# Designing a minibinder for a DUF551 domain-containing protein

The target is a DUF551 domain-containing protein from Gammaproteobacteria.

Target sequence: MTTPETIQDIEIYAKNLKLADIRSWLESCFTSVETAQSGKVVHDLILDGNIPLMIVENAVGKAWTSIWFKSPHTPWSDDRECARSLQSFAGCRVRANAAPWSDGEDMDEWWQVTESGEESTVSWPNAG

Starting binder: SDLEELIRLFERLIRKNAKKLSKASYEYLEDILEFAEEAKEEEQAFKSIRRAIFSFSALGIDPEELRKEFREKVKKR

The two are predicted to dock like this:
């Protein structure tokens, strides 16, 4: 099934989630999860042998971890579906790009699913 | 173009700060740059630059110059 929107990557931010829990979630979504390079806060993984993923701990203050799939070949059609998958698995708060963007107010507007599964848009001005 | 100017500013700032970046951090920023450069839609490129701004803050690079230009260019869309 072809969606009308082509996504080149998936970008989500998870609140207060440990690397081990992120790995467990990835193992639930992909056949193989391999660490390619791991530094103190930046981690490169390869999923199913061909999907590059970068995890950045403390990406926004100390509470948020960035999870960036550098590929369109994931099981999700957009960032929000990916965020829902993680929230369902781990019960954590997750933010994703709000779409569609329009004038400047959209750069600070993010889509969020809460720890309890409530979905909304929120202002996250740290990007500027 | 406005977007092209923004991408070149991001690239310049990566180079300016390269000496204080670990290999992993430098490669991470280079990947963001690549995604911005190869984006098929303008929105995708702007989202990549927004990720760059977050990343500068996270990596101890002053994001203000990039943030200011980003806000200006986004308003013109």
């Amino acid at each position: 099934m072809t969606t009308p929107e082509t996504i080149q990557d998936i970008e989500i931010y998870a609140k207060n989630l440990k690397l081990a829990d992120i790995r467990s979630w990835l193992e639930s979504c992909f056949t193989s999860v391999e660490t390619a390079q791991s530094g103190k806060v930046v981690h490169d993984l390869i999923l199913d042998g061909n999907i590059p993923l970068m995890i950045v701990e403390n990406a926004v203050g100390k509470a948020w971890t960035s999870i960036w799939f550098k590929s369109p070949h994931t099981p999700w059609s957009d960032d929000r579906e990916c965020a829902r998958s993680l929230q369902s698995f781990a019960g954590c708060r997750v933010r994703a790009n709000a779409a569609p963007w329009s004038d400047g107010e959209d750069m600070d507007e993010w889509w969020q699913v809460t720890e309890s599964g409530e979905e909304s848009t929120v202002s996250w001005p740290n990007a500027g | 173009s406005d977007l092209e100017e923004l991408i070149r500013l991001f690239e310049r700032l990566i180079r300016k700060n390269a000496k204080k970046l670990s290999k992993a951090s430098y490669e991470y920023l280079e990947d963001i740059l690549e995604f911005a450069e190869e984006a098929k839609e303008e929105e995708q490129a702007f989202k990549s630059i927004r990720r760059a701004i977050f990343s500068f803050s996270a990596l101890g690079i002053d994001p203000e110059e990039l943030r200011k230009e980003f806000r200006e260019k986004v308003k013109k869309r």

All structures and binding effects here come from computed models of the complex, not from measurements.

## The central helices

Q: What happens when the starting binder, our first parent sequence, takes the replacements D31W, Q44S, F54Y and R67A?

A: This mutant is expected to be a much weaker binder and is set aside. W31 cannot keep the aspartate's salt bridge to target K70. Y54 gains hydrogen bonds to target W110 and the W124 backbone but leaves Y13. S44 bonds to target D9 instead of the T6 backbone, and A67 loses target G128. No single replacement can be blamed.

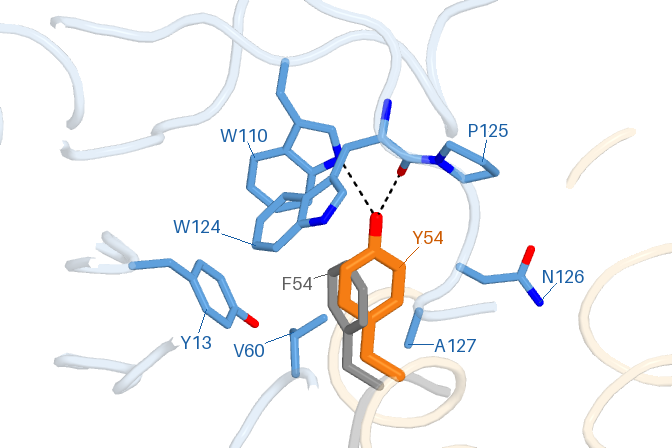
F54Y near target Y13, W110 and W124, with the old side chain gray, the new one orange and target residues blue. The close-ups each come from a single predicted structure, whose polar contacts are dashed; the text goes by what most predictions agree on, which may be fewer bonds.

Q: How does the binder fare with F35K and F46H?

A: A weaker binder is expected. K35 stays against target W68 and K70 but loses D9, H46 gives up the contact with target W101, and the binder shifts. Phenylalanine may suit these tryptophan surfaces better than polar side chains do.

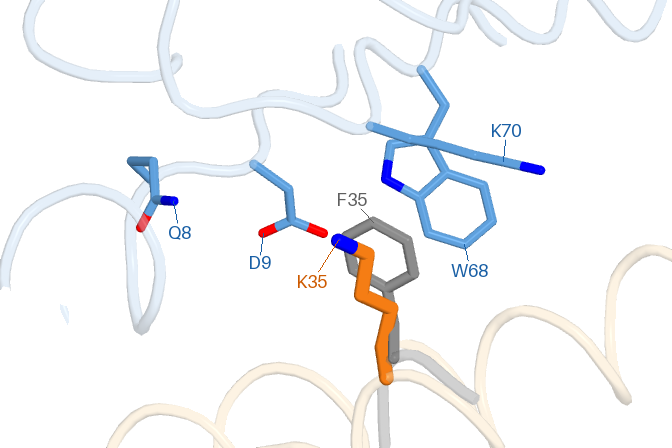
F35K beside target Q8, D9, W68 and K70.

Q: What does R51T do on its own?

A: It is expected to make a far weaker binder. Binder R51 forms a salt bridge with target E11 and lies against W68. Threonine still hydrogen-bonds to E11 but loses the charge pairing and the ring contact, which suggests that arginine's charge and reach matter.

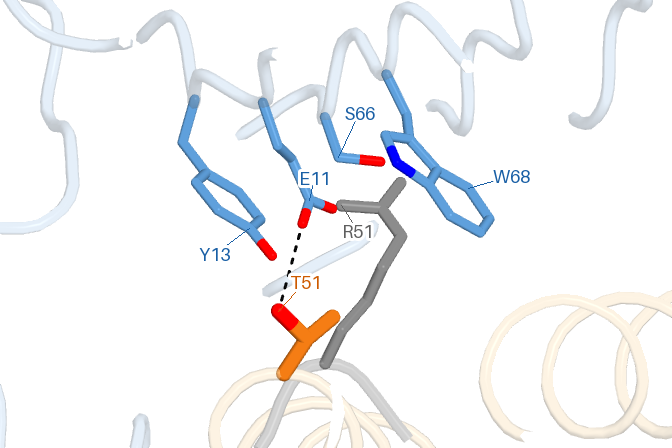
R51T with target E11, Y13, S66 and W68.

Q: What about R51N?

A: This mutant is also expected to be a much weaker binder. N51 hydrogen-bonds to target E11 and N97 in a shifted pose, without the salt bridge or the contact with target W68. Neutral hydrogen bonds appear to be a poor substitute.

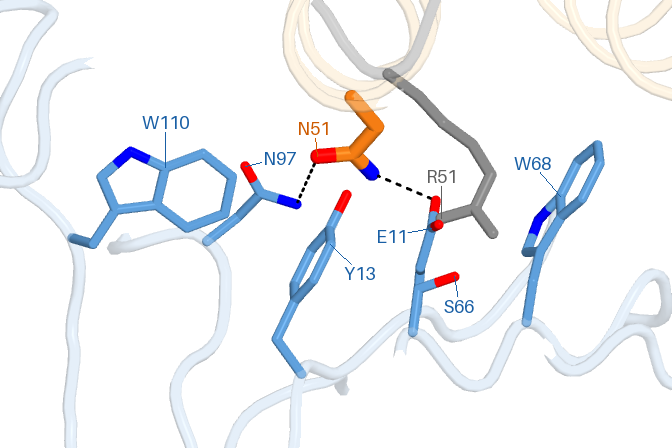
R51N among target E11, W68 and N97.

Q: On helix 2, what follows from E27Y?

A: The mutant is expected to be a stronger binder and becomes the parent sequence. Binder E27 hydrogen-bonds to target Q37 but sits near the like charge of D44. Tyrosine instead bonds to D44 and rests against target V42 and M54, plausibly turning repulsion into attraction while covering nonpolar surface. The pose shifts, and binder Y28 gains hydrogen bonds to target Y13 and S66.

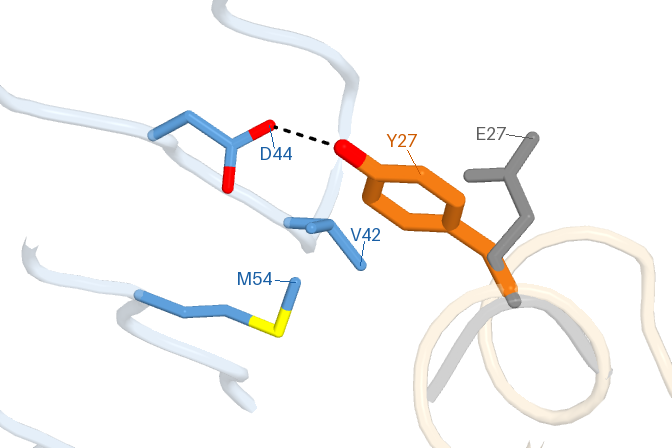
E27Y near target V42, D44 and M54, with the old binder laid onto the new pose.

## Helix 3 and its surroundings

Q: With Y27 in place, what does Q44A change?

A: It is expected to be about as strong a binder as the parent sequence, so Q44 stays. Alanine still touches target Q8 but loses the bond to its backbone and the contacts with T6 and I7. Those interactions seem to add little overall.

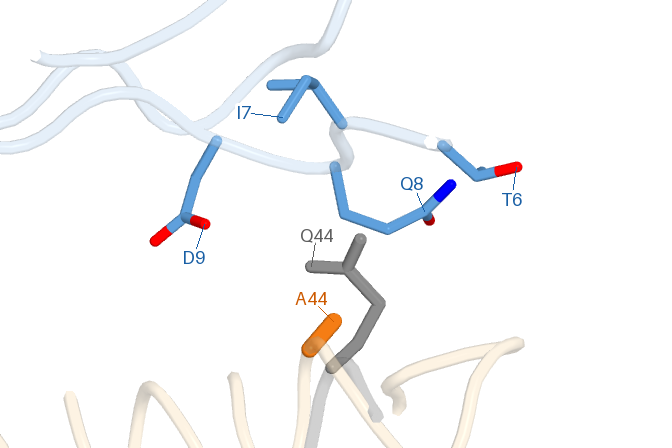
Q44A alongside target T6, I7, Q8 and D9.

Q: What comes of combining R50Q with R51N?

A: A far weaker binder is expected. In the parent sequence, R50 hydrogen-bonds to target N97 and the backbones of M107 and E109, while R51 pairs with target E11. The mutant cannot be placed reliably, so its contacts are unknown. The earlier result for R51N suggests that it could account for the loss without R50Q.

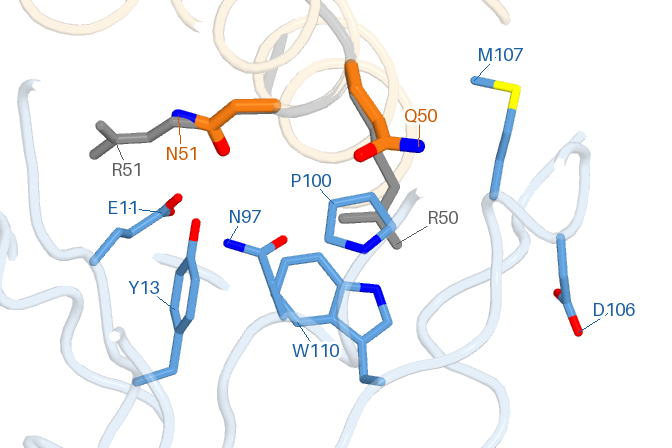
R50Q and R51N laid onto the earlier pose, near target E11, N97, M107 and W110.

Q: How do A39L, R50Y, I53N and R71Q act together?

A: They are expected to give a much weaker binder. Beforehand, binder A39 grazes target Q8, and binder R50, I53 and R71 all engage target M107. Disturbing the surroundings of that methionine may be costly, but the mutant's placement is too uncertain to tell.

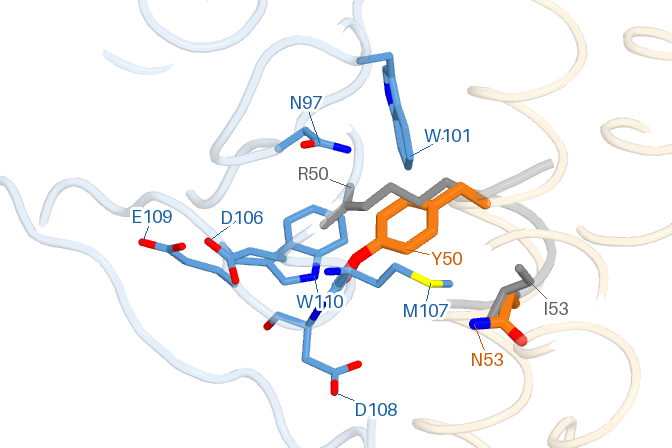
R50Y and I53N with target N97, W101, M107 and W110.

Q: What does R51N alone do in the parent sequence carrying Y27?

A: Again, the mutant is expected to be a far weaker binder. A hydrogen bond replaces the salt bridge to target E11, and position 51 loses target W68. Binder Y27 also lets go of target V42 and D44, so the effect seems to spread to the neighboring helix.

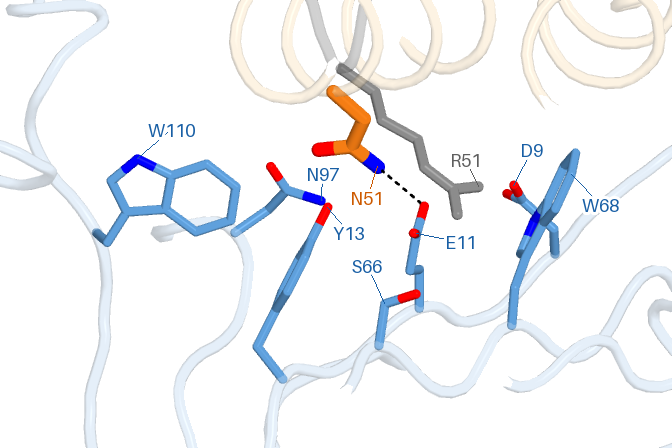
R51N near target D9, E11, Y13 and W68.

## The flanks of the interface

Q: What is the effect of A24E with Y28F?

A: A stronger binder is expected, and both replacements enter the parent sequence. Where alanine only brushes target V41 and V42, E24 lies along G39 to V42 and hydrogen-bonds to the backbones of K40, V41 and V42. A carboxylate is a good acceptor for backbone NH groups. F28 gives up the hydroxyl's bonds to target Y13 and S66 but keeps nonpolar M54 and V56. Either replacement, or both, may supply the gain.

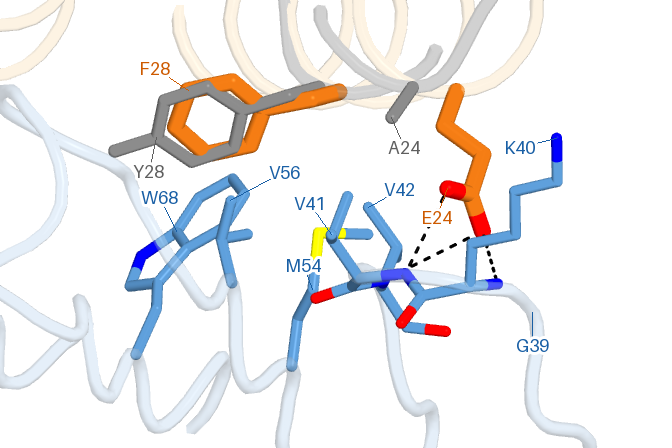
A24E and Y28F with target G39 to V42, M54 and V56.

Q: How does this new parent sequence respond to R50W?

A: The mutant is expected to be a much weaker binder. Tryptophan touches target W101 and W110, as arginine does, but drops the hydrogen bonds to N97 and the M107 and E109 backbones. Binder E24 also loses target G39 and K40. Ring contact apparently cannot replace the polar bonds at position 50.

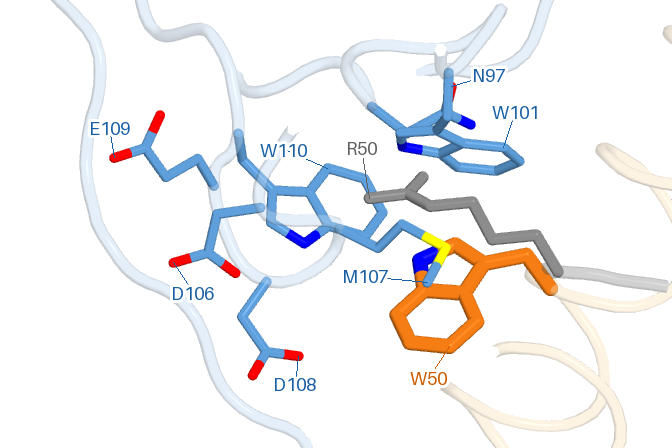
R50W among target N97, W101, M107, E109 and W110.

Q: What results from E24D, E38A, F54N and A58S?

A: Expect a far weaker binder. The shorter D24 loses glutamate's bonds to the target backbone. N54 only skims the hydrophobic patch of target Y13, V60, W110 and W124 that phenylalanine covers, and S58 leaves V60. Position 38 grazes target Q8 either way. Both flanks loosen, so their shares cannot be separated.

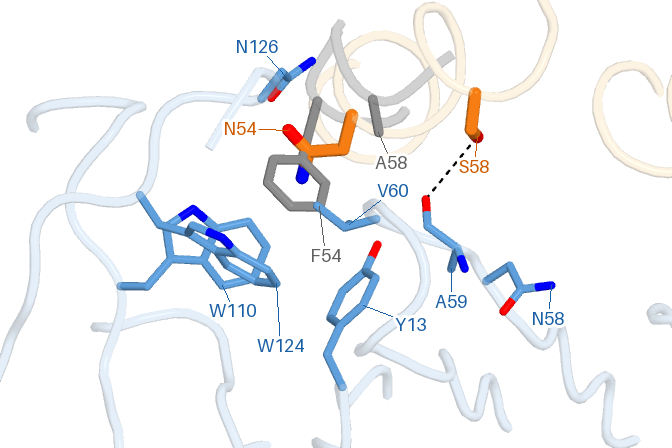
F54N and A58S near target Y13, V60, W110 and W124.

Q: What do Q44D and R77P do?

A: Together they are expected to make a weaker binder. Binder D44 keeps touching target Q8 but lacks glutamine's bonds to the Q8 backbone and D9. P77 loses a faint contact with target W101. Since alanine is tolerated at position 44 in an earlier parent sequence, the trouble may be a negative charge near target D9, though the proline could contribute.

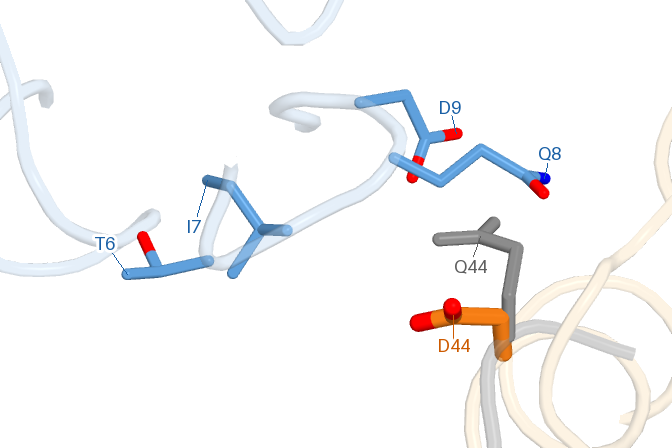
Q44D beside target T6, I7, Q8 and D9.

Q: What happens with F28Y and E41S?

A: This pair is expected to yield a much weaker binder. Y28 keeps target M54 and V56 and adds V42 and W68, without regaining its earlier hydrogen bonds. S41 loses target T6, and binder E24 loses its bonds to the target K40 and V41 backbones. Those losses may matter, but the contacts do not clearly explain so large a drop.

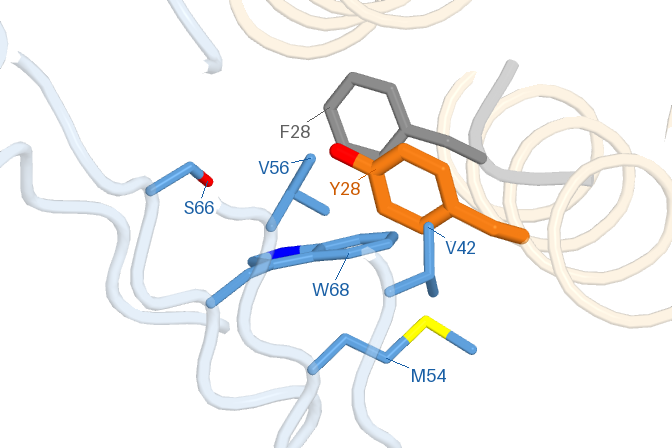
F28Y with target V42, M54, V56 and W68.

## The target's aromatic and acidic surfaces

Q: How does the binder fare with R51Y and G60E?

A: It is expected to be a far weaker binder. Y51 lies against target E11, Y13 and W68 and keeps a hydrogen bond to S66, but cannot form the salt bridge. Binder position 60 makes no lasting contact before or after. The lost positive charge is the likelier cause, in line with R51T and R51N.

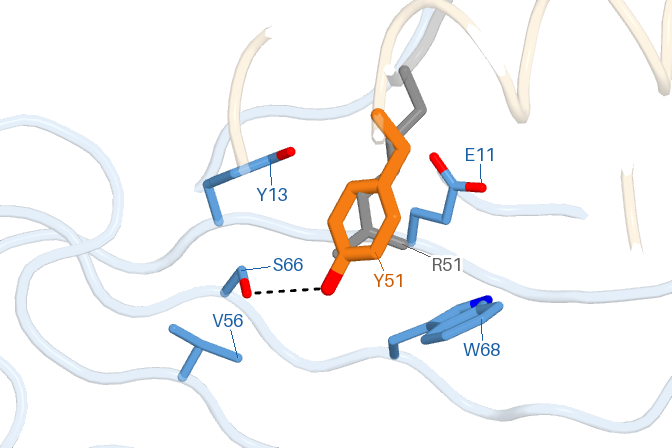
R51Y among target E11, Y13, S66 and W68.

Q: What follows from K40E, F54T, S57N and A58P in the binder?

A: A much weaker binder is expected. E40 loses target Q8, N57 loses target N126, and T54 no longer reaches target W110 or W124. P58 leaves target V60, and the pose shifts. Threonine may be too small for the patch, and proline may distort helix 3.

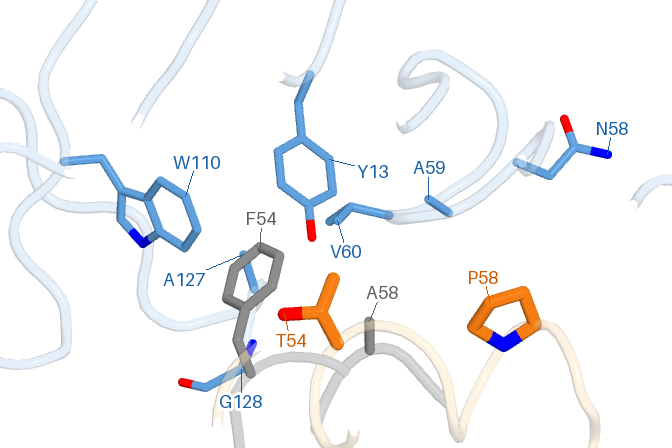
F54T and A58P near target Y13, A59, V60 and W110.

Q: What is the effect of I53L and F70L?

A: The mutant is expected to be a far weaker binder. L53 only grazes target M107, which isoleucine rests against, and L70 keeps M107 but loses target W101. Farther away, binder E24 loses bonds to the target backbone. Both replacements stay hydrophobic, so shape and size probably matter here.

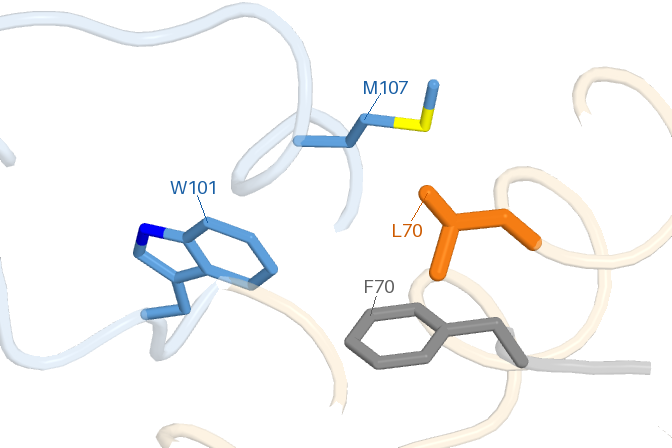
F70L beside target W101 and M107.

Q: What comes of D31S with F54Y?

A: This mutant is expected to be a weaker binder. S31 keeps target W68 but loses M54 and the K70 salt bridge. Y54 bonds to target W110 and the W124 backbone while leaving Y13 and V60. As in the first mutant, tyrosine arrives just as D31 goes, so their effects remain entangled.

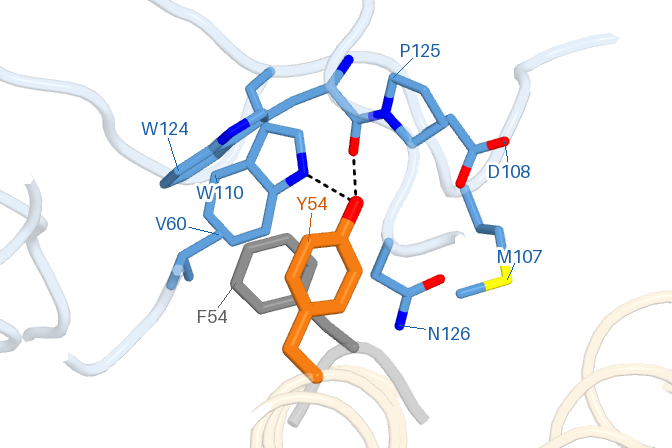
F54Y with target V60, W110, W124 and N126.

Q: How do S48Q, R50Q, F54L and S55V act together?

A: They are expected to make a stronger binder, and all are kept. Q48 hydrogen-bonds to target D9 and E11, where serine has no lasting contact. Q50 loses the bond to target N97 but, unlike tryptophan, preserves those to the M107 and E109 backbones. L54 still covers target Y13, V60, W110 and W124, and V55 brushes Y13. The new bonds from Q48 are a plausible source of the gain, though no mutant isolates them.

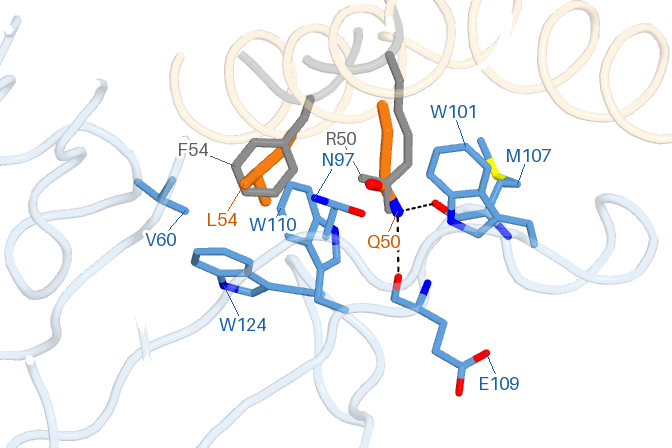
R50Q and F54L among target V60, W101, M107, E109, W110 and W124.

## The whole interface

The best design carries A24E, E27Y, Y28F, S48Q, R50Q, F54L and S55V, and is expected to be a much stronger binder than the starting one.

Final binder: SDLEELIRLFERLIRKNAKKLSKESYYFLEDILEFAEEAKEEEQAFKQIQRAILVFSALGIDPEELRKEFREKVKKR

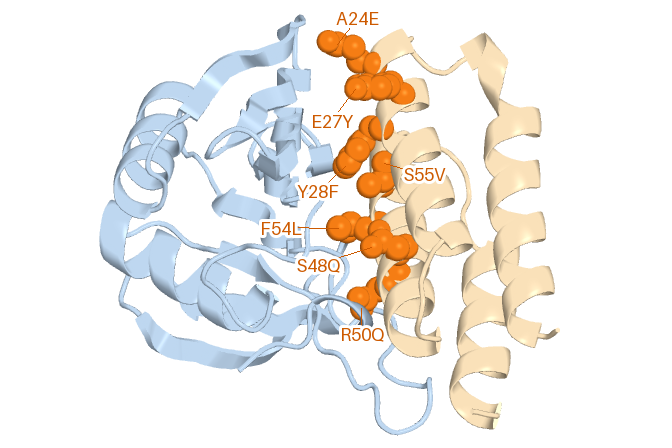
The final complex, with the target pale blue, the binder pale orange and side chains that differ from the start as orange spheres.

At the center, the predictions favor arginine at binder position 51, paired with target E11 and lying against W68. Binder K47 and Q48 add positive charge and hydrogen bonds around target D9 and E11. Position 50 appears to need a flexible donor, arginine or glutamine, that reaches the target backbone at M107 and E109. Position 54 suits a sizeable nonpolar side chain, phenylalanine or leucine.

On helix 2, the predictions favor tyrosine over glutamate at position 27, beside target D44. Evidence from combined replacements also supports E24 against the target backbone, F28 on target M54 and V56, and D31 paired with target K70. With the same caution, it supports keeping binder F35 on target W68, and binder F46, I53 and F70 around target W101 and M107.

The predictions argue most directly against neutral residues at binder position 51 and bulky rings at 50. Less certainly, they disfavor small polar residues at 54, an acid at 44 and proline within helix 3.